# An antibody Fv against a barstar-like surface

A surface that mixes hydrophobic side chains with charged ones poses a double problem: a binder has to cover the greasy patches while giving each nearby charge either a partner or a route to water. The largely helical site studied here, on a barstar (barnase inhibitor) domain-containing protein from Chitinimonas, was such a surface. All structures and outcomes below came from computer prediction, and none from experiment.

Target sequence: MPLIRIEFVNVSQVEDFYEQLEGQLELDYEMGHSLDAVYDVLTDTEGTIELVWHDAGFSRVALGDWFLRVMDVLNIVSTERDDLTVTLD

Starting Fv: VH: QVQLVQSGAEVKKPGASVKVSCKGSGYTFTSQIMHWVRQAPGQRLEWIGEIVPLFGETKYNQKFKGRVTLTVDISASTAYMELSSLRSEDTAVYYCAREELLNLVFRVLGIWGQGTLVTVSS VL: DVVMTQSPLSLPVTPGEPASISCRSSQSVSGEFFNTLLNWYLQKPGQSPQLLIYGVSNRASGVPDRFSGSGSGTDFTLKISRVEAEDVGVYYCMQDLQLPLTFGQGTKVEIK

The two are predicted to dock like this:
């Protein structure tokens, strides 16, 4: 089982999130920059996924309500699969 | 440890203003949103508003529109709530509360100040 | 505004007995992907509110496992499997999906 570690660093704009996610998943295609696409990609990715969001308090402040929508997506995916964890630090 | 310490009780007359302080310690003050909540005697908790300390951005419960002002002093790690044009129904305990992010759940009010009683009487 | 309605408003219990508190919202408190954004707070006599349950069913740090939360849509329940003397106080539900954040009326749990 592959281990996929995704680390978000200095996310202060919506584009930072998508660029960092896409860059660390190493997809064979371009994913859409939408939360539906994030849900689909994270549900479809094989292996163990460890997501670490560094300085999440800063991102909450910088991204406003959009940050809450991302947390909603990550939370539902982590409840639907046993092999995805999210750490906020 | 993380603490929120509020200013002491106030007695005010109708029409006056009150300013309650909330000093945070044990964490990076600018990294967390601060909320204000009040509780009139025998009544439910009521959300007043929030302030983003880093940018000073505020959101208010429309019930208090025009009467409440939230501010911060970053250098003192202190948030303030000012309520003007006081009425007897503003008699309440006023709390500051820090927003937490717990297991991807947001707007959780996890750390609360001890409360500040504001009494408005003629 | 989302109106939160609790029942009962007063709940006298004998220590060792179970307790159950209902909370209903005037509209769904689910996020865009159907995460439910409902929390429970306990305000013990003379104290500030303290977080008890977040996200419907997650216990806050240090909260005993005799406390459990459940529910979905607009109907939510807090259960205490065996009430202890230290559990007395007023319990509030709160939705955190949208501003203004809104609380239920409170349920006062006390030893009879």
């Amino acid at each position: 089982m592959p281990l996929i570690r995704i680390e978000f660093v200095n996310v202060s704009q919506v584009e930072d999130f998508y660029e960092q996610l896409e860059g660390q998943l190493e997809l064979d295609y371009e994913m859409g920059h939408s939360l539906d696409a994030v849900y689909d990609v994270l549900t479809d990715t094989e292996g163990t996924i460890e997501l670490v969001w560094h300085d999440a308090g800063f991102s909450r402040v910088a991204l406003g309500d959009w940050f809450l929508r991302v947390m909603d997506v990550l939370n539902i995916v982590s409840t639907e699969r046993d092999d995805l964890t999210v750490t906020l630090d | 440890q993380v603490q929120l310490v509020q200013s002491g009780a106030e007695v005010k007359k109708p029409g006056a203003s009150v300013k309650v302080s909330c000093k945070g310690s044990g964490y990076t003050f600018t990294s967390q949103i601060m909320h204000w909540v009040r509780q009139a005697p025998g009544q439910r908790l009521e959300w007043i508003g929030e302030i983003v300390p880093l940018f000073g951005e505020t959101k208010y419960n429309q019930k208090f529109k025009g009467r409440v002002t939230l501010t911060v002093d970053i250098s003192a790690s202190t948030a303030y709530m000012e309520l003007s044009s006081l009425r007897s129904e503003d008699t309440a305990v006023y709390y500051c509360a820090r927003e937490e992010l717990l297991n991807l759940v947001f707007r959780v009010l996890g750390i609360w100040g001890q409360g500040t009683l504001v009494t408005v009487s003629s | 505004d989302v109106v939160m309605t609790q029942s009962p408003l007063s709940l006298p219990v004998t220590p060792g007995e179970p307790a159950s508190i209902s909370c209903r919202s005037s509209q769904s408190v689910s996020g865009e992907f159907f995460n439910t954004l409902l929390n429970w707070y306990l305000q013990k006599p003379g104290q500030s509110p303290q977080l008890l349950i977040y996200g419907v069913s997650n216990r806050a740090s240090g909260v005993p496992d005799r406390f459990s939360g459940s529910g979905s849509g607009t109907d939510f329940t807090l259960k205490i499997s065996r009430v202890e003397a230290e559990d007395v106080g007023v319990y509030y539900c709160m939705q955190d999906l949208q501003l203004p954040l809104t609380f239920g009326q409170g349920t006062k749990v006390e030893i009879k």

Residues were numbered sequentially along each chain, not by an antibody scheme. Binder residues are marked heavy or light, and the parent sequence means the best design at the time of each comparison.

At the start, heavy CDR-H3 lay across target Leu68, Met71 and Leu88, CDR-H2 covered target Val61, and light CDR-L1 gathered around target Asp72. Salt bridges reached target Arg60, Asp65 and Arg69.

## CDR-L1 and the heavy-chain contacts

The first mutant carried asparagine in place of heavy Ile33, glutamate in place of heavy Leu104, aspartate in place of light Phe33 and glycine in place of light Asn35. The isoleucine had rested on target Arg60, and the leucine among target Met71, Leu74, Asn75, Val86 and Leu88. The phenylalanine had covered target Leu35, Asp72 and Val73, and the asparagine had hydrogen-bonded to Asp72.

With these mutations, the binder was predicted to hold the target less firmly, and they were dropped. The mutant could not be placed reliably on the target. Putting charges at hydrophobic contacts was a plausible cause, though no single mutation could be blamed.

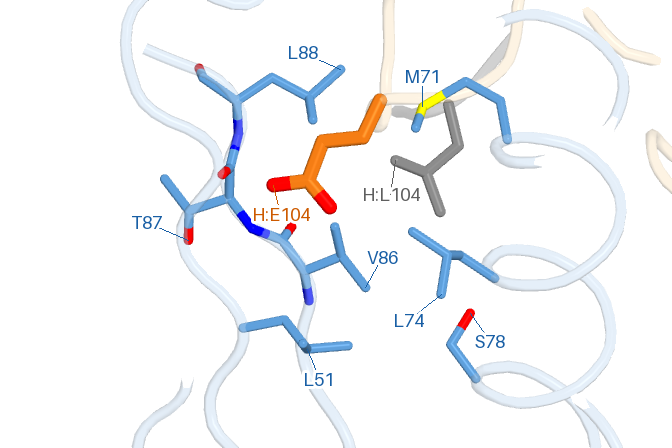
Glutamate (orange) in place of heavy Leu104 (gray), laid onto the parent's pose near target Met71, Leu74, Val86 and Leu88 (blue). Dashes in these pictures mark polar contacts in a single prediction; a bond that most other predictions lack is treated as absent in the text.

Next came tyrosine in place of light Phe33, the ring over target Leu35 and Val73. Introduced into the parent sequence, it produced no net change in predicted binding and was not kept. The tyrosine hydrogen-bonded to target Asp36 and lay against Asp72, Val73 and Ile76, while light Glu32 lost its salt bridge to target Arg69. Gain and loss may have cancelled.

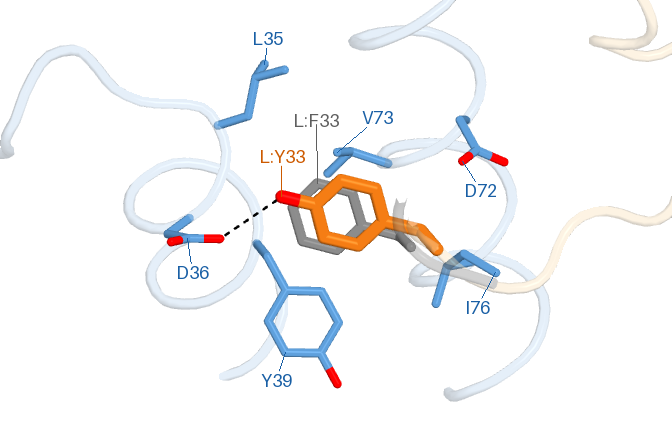
Tyrosine in place of light Phe33, with target Leu35, Asp36, Asp72, Val73 and Ile76.

Valine in place of light Asn35 removed an amide that had hydrogen-bonded to target Asp72 and touched Asn75. If this mutation were made, binding was expected to be comparable, so the parent stood. Valine still touched both residues and made a backbone hydrogen bond to Asp72, although the bridge to target Arg69 was again lost. The amide appeared dispensable.

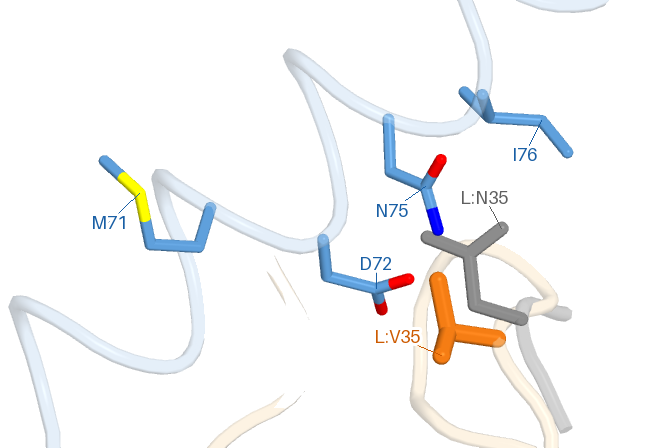
Valine in place of light Asn35, with target Met71, Asp72, Asn75 and Ile76.

Aspartate in place of heavy Ile33 and tyrosine in place of heavy Glu99 altered, respectively, a packing partner and the salt-bridge partner of target Arg60. Versus the parent sequence, this mutant was predicted to be the weaker binder, and it was set aside. No dependable structure emerged. The new aspartate apparently could not make up for what was removed around the arginine, but the two effects were not separated.

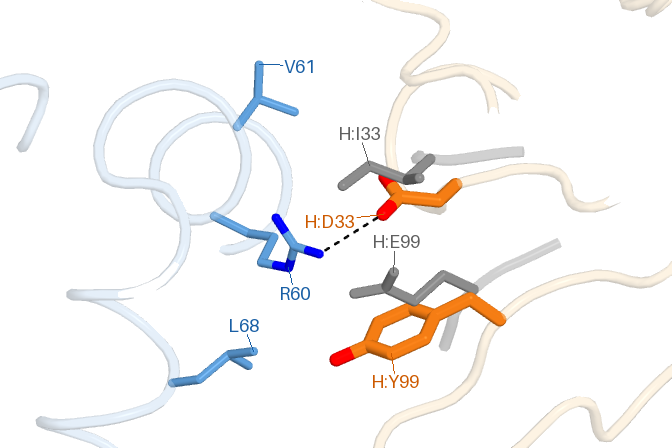
Tyrosine in place of heavy Glu99 and aspartate in place of heavy Ile33, with target Arg60, Val61 and Leu68.

Glutamine in place of light Glu32, the partner of target Arg69, was paired with tyrosine in place of light Phe33, which had covered target Leu35, Asp72 and Val73. This mutant was computed to be as good a binder as the parent sequence, which was retained. The glutamine found no lasting contact, and the tyrosine leaned on target Tyr39 and Ile76. Light Phe34 moved against target Asp72 as light Asn35 lost contacts there, suggesting that the loop could compensate by rearranging.

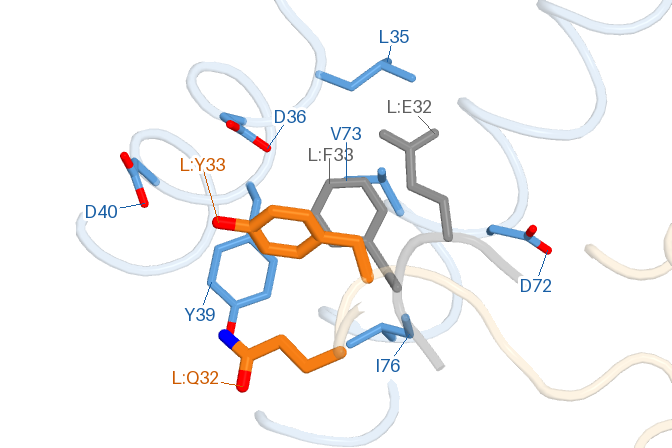
Glutamine in place of light Glu32 and tyrosine in place of light Phe33, with target Asp36, Tyr39, Asp72 and Ile76.

Threonine in place of light Gly31 added a side chain where the loop had only grazed target Asp72. In simulations of the complex, this mutant was predicted to bind more favorably, and it became the parent sequence. The threonine both hydrogen-bonded to Asp72 and packed against it, while light Asn35 gave up its own packing there. A short side chain with a hydroxyl probably suited the nearby carboxylate.

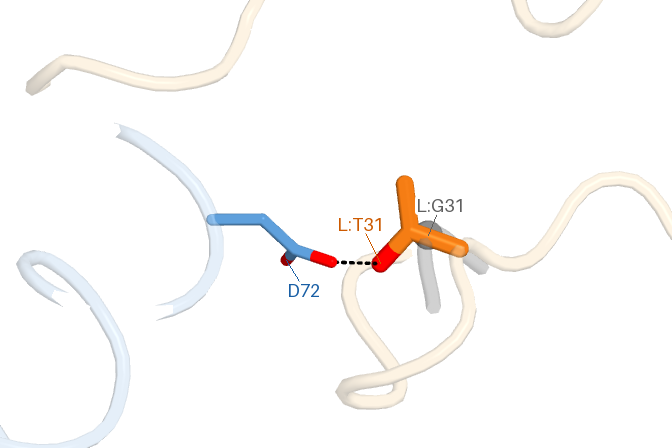
Threonine in place of light Gly31, with target Asp72.

## The contacts around target Val61, Phe67 and Val73

Phenylalanine in place of heavy Leu54 enlarged a CDR-H2 residue that had rested on target Val61. With it, the binder was predicted to hold the target about as firmly, and leucine stayed. The ring only brushed Val61, so its extra surface seemed to go unused.

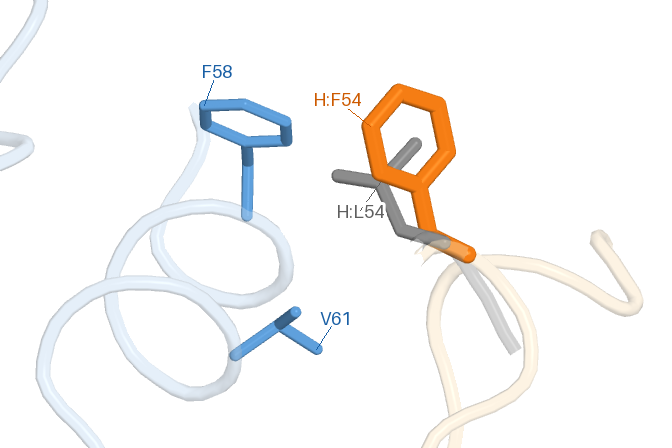
Phenylalanine in place of heavy Leu54, with target Phe58 and Val61.

In CDR-H3, glutamate in place of heavy Leu101 came with isoleucine in place of heavy Val105. The leucine had lain against target Arg60 and Phe67, the valine against target Asp72. Introduced into the parent sequence, the pair produced a large loss in predicted binding and was discarded. The complex was too uncertain to read. Burying a carboxylate beside Phe67 could have been costly even with an arginine nearby, though this mutant alone could not establish that.

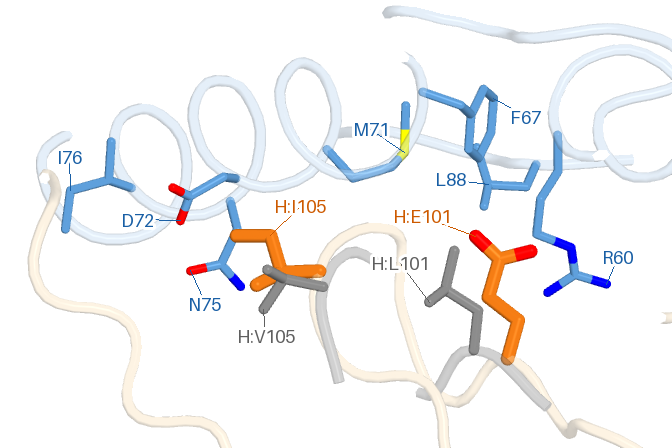
Glutamate in place of heavy Leu101 and isoleucine in place of heavy Val105, laid onto the parent's pose near target Arg60, Phe67, Met71 and Asp72.

Isoleucine in place of light Phe33 replaced a ring that now spanned target Leu35, Tyr39, Asp72, Val73 and Ile76. If this mutation were made, binding was expected to be poorer, and it was not adopted. The isoleucine made no stable contact and the binder shifted. Heavy Ile33 replaced heavy Leu54 on target Val61, heavy Leu104 left target Met71, and light Thr31 lost its hydrogen bond to target Asp72. Hydrophobicity alone seemed insufficient, perhaps because a branched side chain lacked the reach and flat face of a ring.

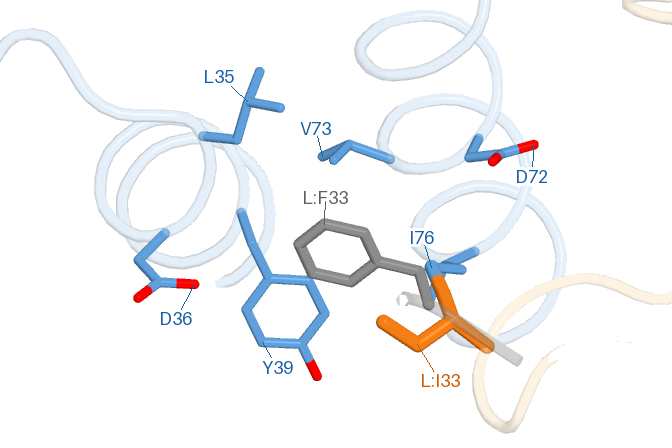
Isoleucine in place of light Phe33, with target Leu35, Tyr39, Asp72, Val73 and Ile76.

Another mutant combined arginine in place of heavy Ser31 with leucine in place of light Asn35. The serine had skimmed target Gly57, Phe58 and Val61, and the asparagine had hydrogen-bonded to target Asp72 and Asn75. Versus the parent sequence, it was modelled as an equally good binder, and neither mutation was kept.

The arginine formed a salt bridge with target Asp55 and lay along Gly57 and Phe58, but the leucine made little contact. Heavy Val105 reached target Met71, while heavy Phe55 left target Val61. Gains in one loop may have offset losses in others.

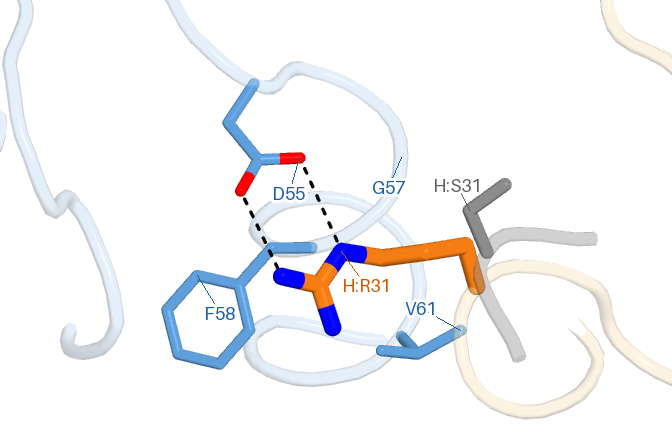
Arginine in place of heavy Ser31, with target Asp55, Gly57, Phe58 and Val61.

## CDR-H3 and the helix bearing target Met71

Glycine in place of heavy Leu104 and isoleucine in place of heavy Val105 were combined with arginine in place of light Glu32 and tyrosine in place of light Phe33. On the target, the leucine had occupied the patch around Met71 and Leu88, the valine had touched Asp72, the glutamate had paired with Arg69, and the ring had covered Leu35, Val73 and their neighbors. This mutant was computed to be a worse binder than the parent sequence and was dropped.

Glycine left its patch nearly bare, and light Asn35 lost its hydrogen bond to target Asn75. The isoleucine met target Leu68, Met71, Asp72 and Asn75, while the arginine and tyrosine both engaged target Asp36. Losing the leucine's packing was a plausible cause, though it was not isolated.

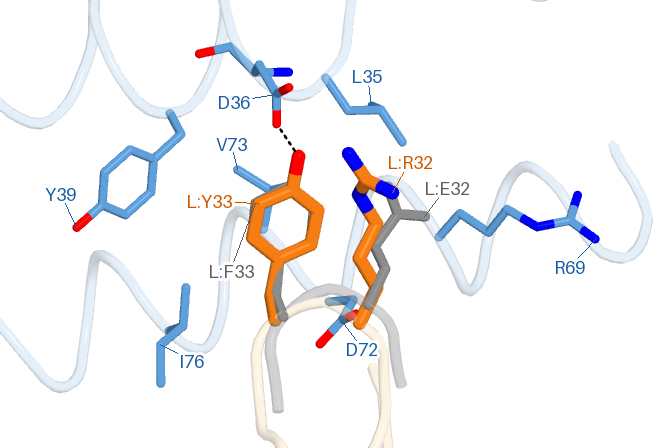
Arginine in place of light Glu32 and tyrosine in place of light Phe33, with target Asp36, Arg69, Asp72 and Ile76.

Isoleucine in place of heavy Val105, whose contact had been target Asp72, was then tried alone. The mutant was computed to bind more favorably than the parent sequence and replaced it. The longer side chain reached target Leu68, Met71 and Asn75 as well, although heavy Leu101 came off target Phe67. Fuller coverage of the helix probably explained the gain. The result also pointed to glutamate at heavy position 101 as the source of the earlier large loss.

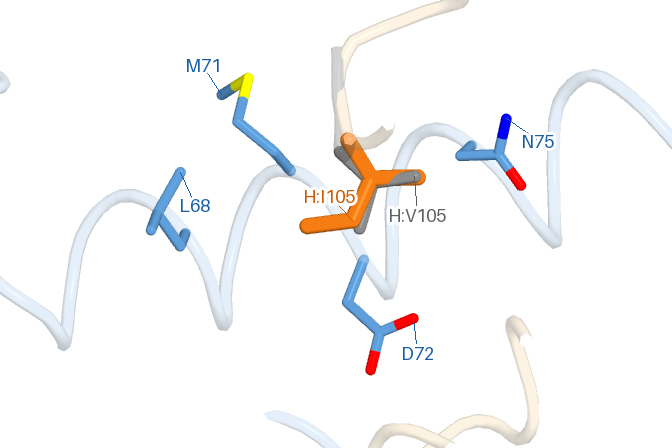
Isoleucine in place of heavy Val105, with target Leu68, Met71, Asp72 and Asn75.

## The flanking loops and target Leu68

The next mutant had tyrosines in place of heavy Ser31, heavy Gln32 and light Phe33, and glycine in place of light Phe34. Of these, only light Phe33 had been in steady contact, on the patch around target Val73. With these mutations, the binder was predicted to hold the target more firmly, and all were carried forward.

Heavy Tyr31 covered target Asp55, Gly57 and Phe58, and light Tyr33 kept the ring's packing while hydrogen-bonding to target Asp36. Heavy Tyr32 and light Gly34 made only glancing contact. Elsewhere, heavy Asn103 bonded to the backbone of target Val86 and heavy Arg107 regained its bridge to target Asp65, while heavy Phe55 and Leu104 lost some packing. The well-seated tyrosines were plausible contributors, but credit belonged to the set.

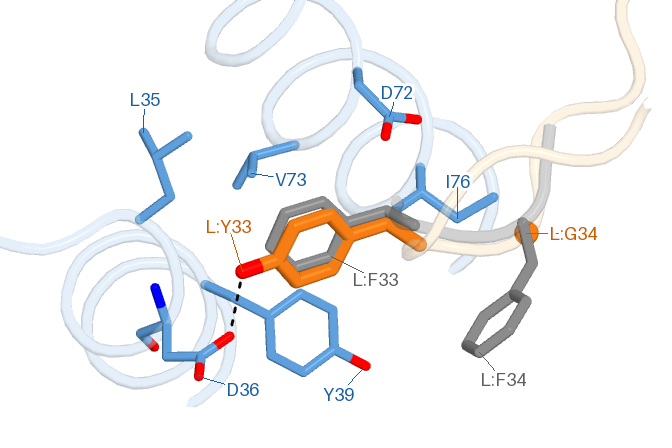
Tyrosine in place of light Phe33 and glycine in place of light Phe34, with target Leu35, Asp36, Tyr39 and Ile76.

Alanine in place of heavy Val52 and arginine in place of heavy Phe106 changed residues that had rested on target Val61 and Leu68, respectively. Introduced into the parent sequence, they produced a gain in predicted binding and were kept. Each new side chain scarcely reached the old partner, so the contacts did not explain the result.

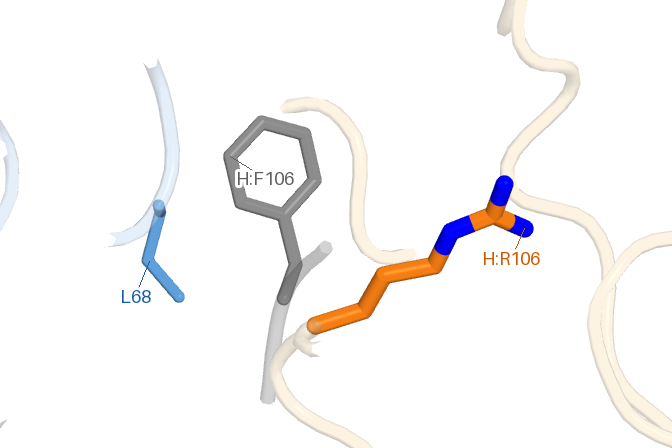
Arginine in place of heavy Phe106, with target Leu68.

Tryptophan in place of light Tyr33 enlarged the ring that had covered the patch around target Val73 and hydrogen-bonded to Asp36. If this mutation were made, binding was expected to be comparable, so tyrosine stayed. Tryptophan touched the same residues without the hydrogen bonds, and light Glu32 no longer sat close to the like charge of target Asp36. A broader ring and less repulsion may have balanced the lost bonds.

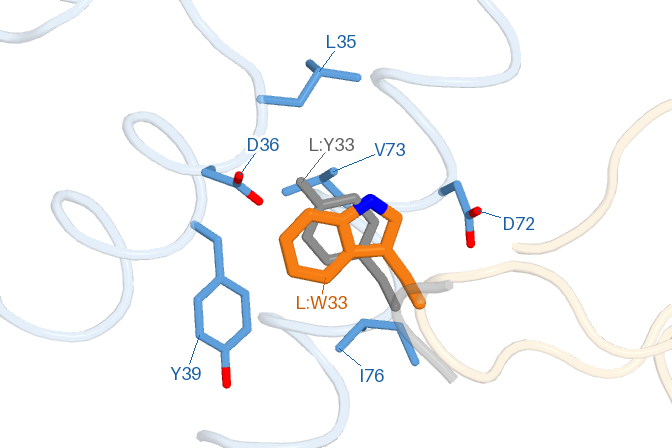
Tryptophan in place of light Tyr33, with target Leu35, Asp36, Tyr39, Val73 and Ile76.

## The whole interface

The best design carried heavy Tyr31, Tyr32, Ala52, Ile105 and Arg106, with light Thr31, Tyr33 and Gly34. It was predicted to bind far better than the start, and its interface was modelled with confidence.

Final Fv: VH: QVQLVQSGAEVKKPGASVKVSCKGSGYTFTYYIMHWVRQAPGQRLEWIGEIAPLFGETKYNQKFKGRVTLTVDISASTAYMELSSLRSEDTAVYYCAREELLNLIRRVLGIWGQGTLVTVSS VL: DVVMTQSPLSLPVTPGEPASISCRSSQSVSTEYGNTLLNWYLQKPGQSPQLLIYGVSNRASGVPDRFSGSGSGTDFTLKISRVEAEDVGVYYCMQDLQLPLTFGQGTKVEIK

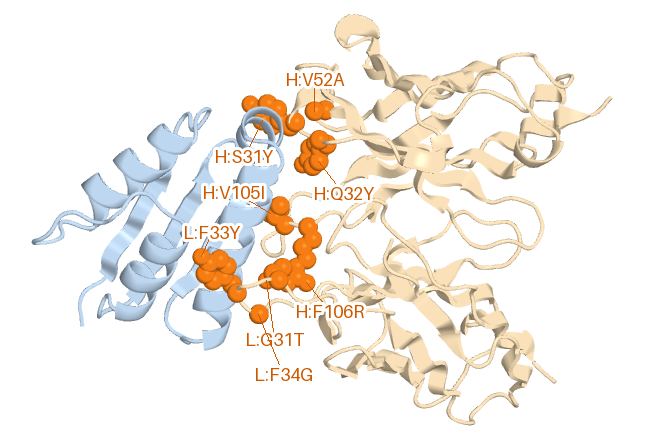
The final complex, with the target in pale blue, the binder in pale orange and the side chains that differ from the start as orange spheres.

The predictions favored a hydrophobic center in CDR-H3, with leucines at heavy 101 and 104 and an isoleucine at heavy 105, which ended up against target Phe67, Leu68, Met71 and Leu88. In CDR-L1 they favored threonine at light 31 to hydrogen-bond with target Asp72, and an aromatic ring at light 33, where phenylalanine, tyrosine and tryptophan all served.

Around this center, the favored design kept heavy Ile33 and Glu99 on target Arg60, and heavy Lys59 and Arg107 on target Asp65. Heavy Tyr31, Ala52 and Arg106 were supported only in combinations, while heavy 54 and light 35 tolerated change. The predictions argued against an aliphatic residue at light 33 and, on the evidence of combined mutations, against putting acids at hydrophobic contacts, stripping the side chain from heavy 104 or removing the partners of target Arg60.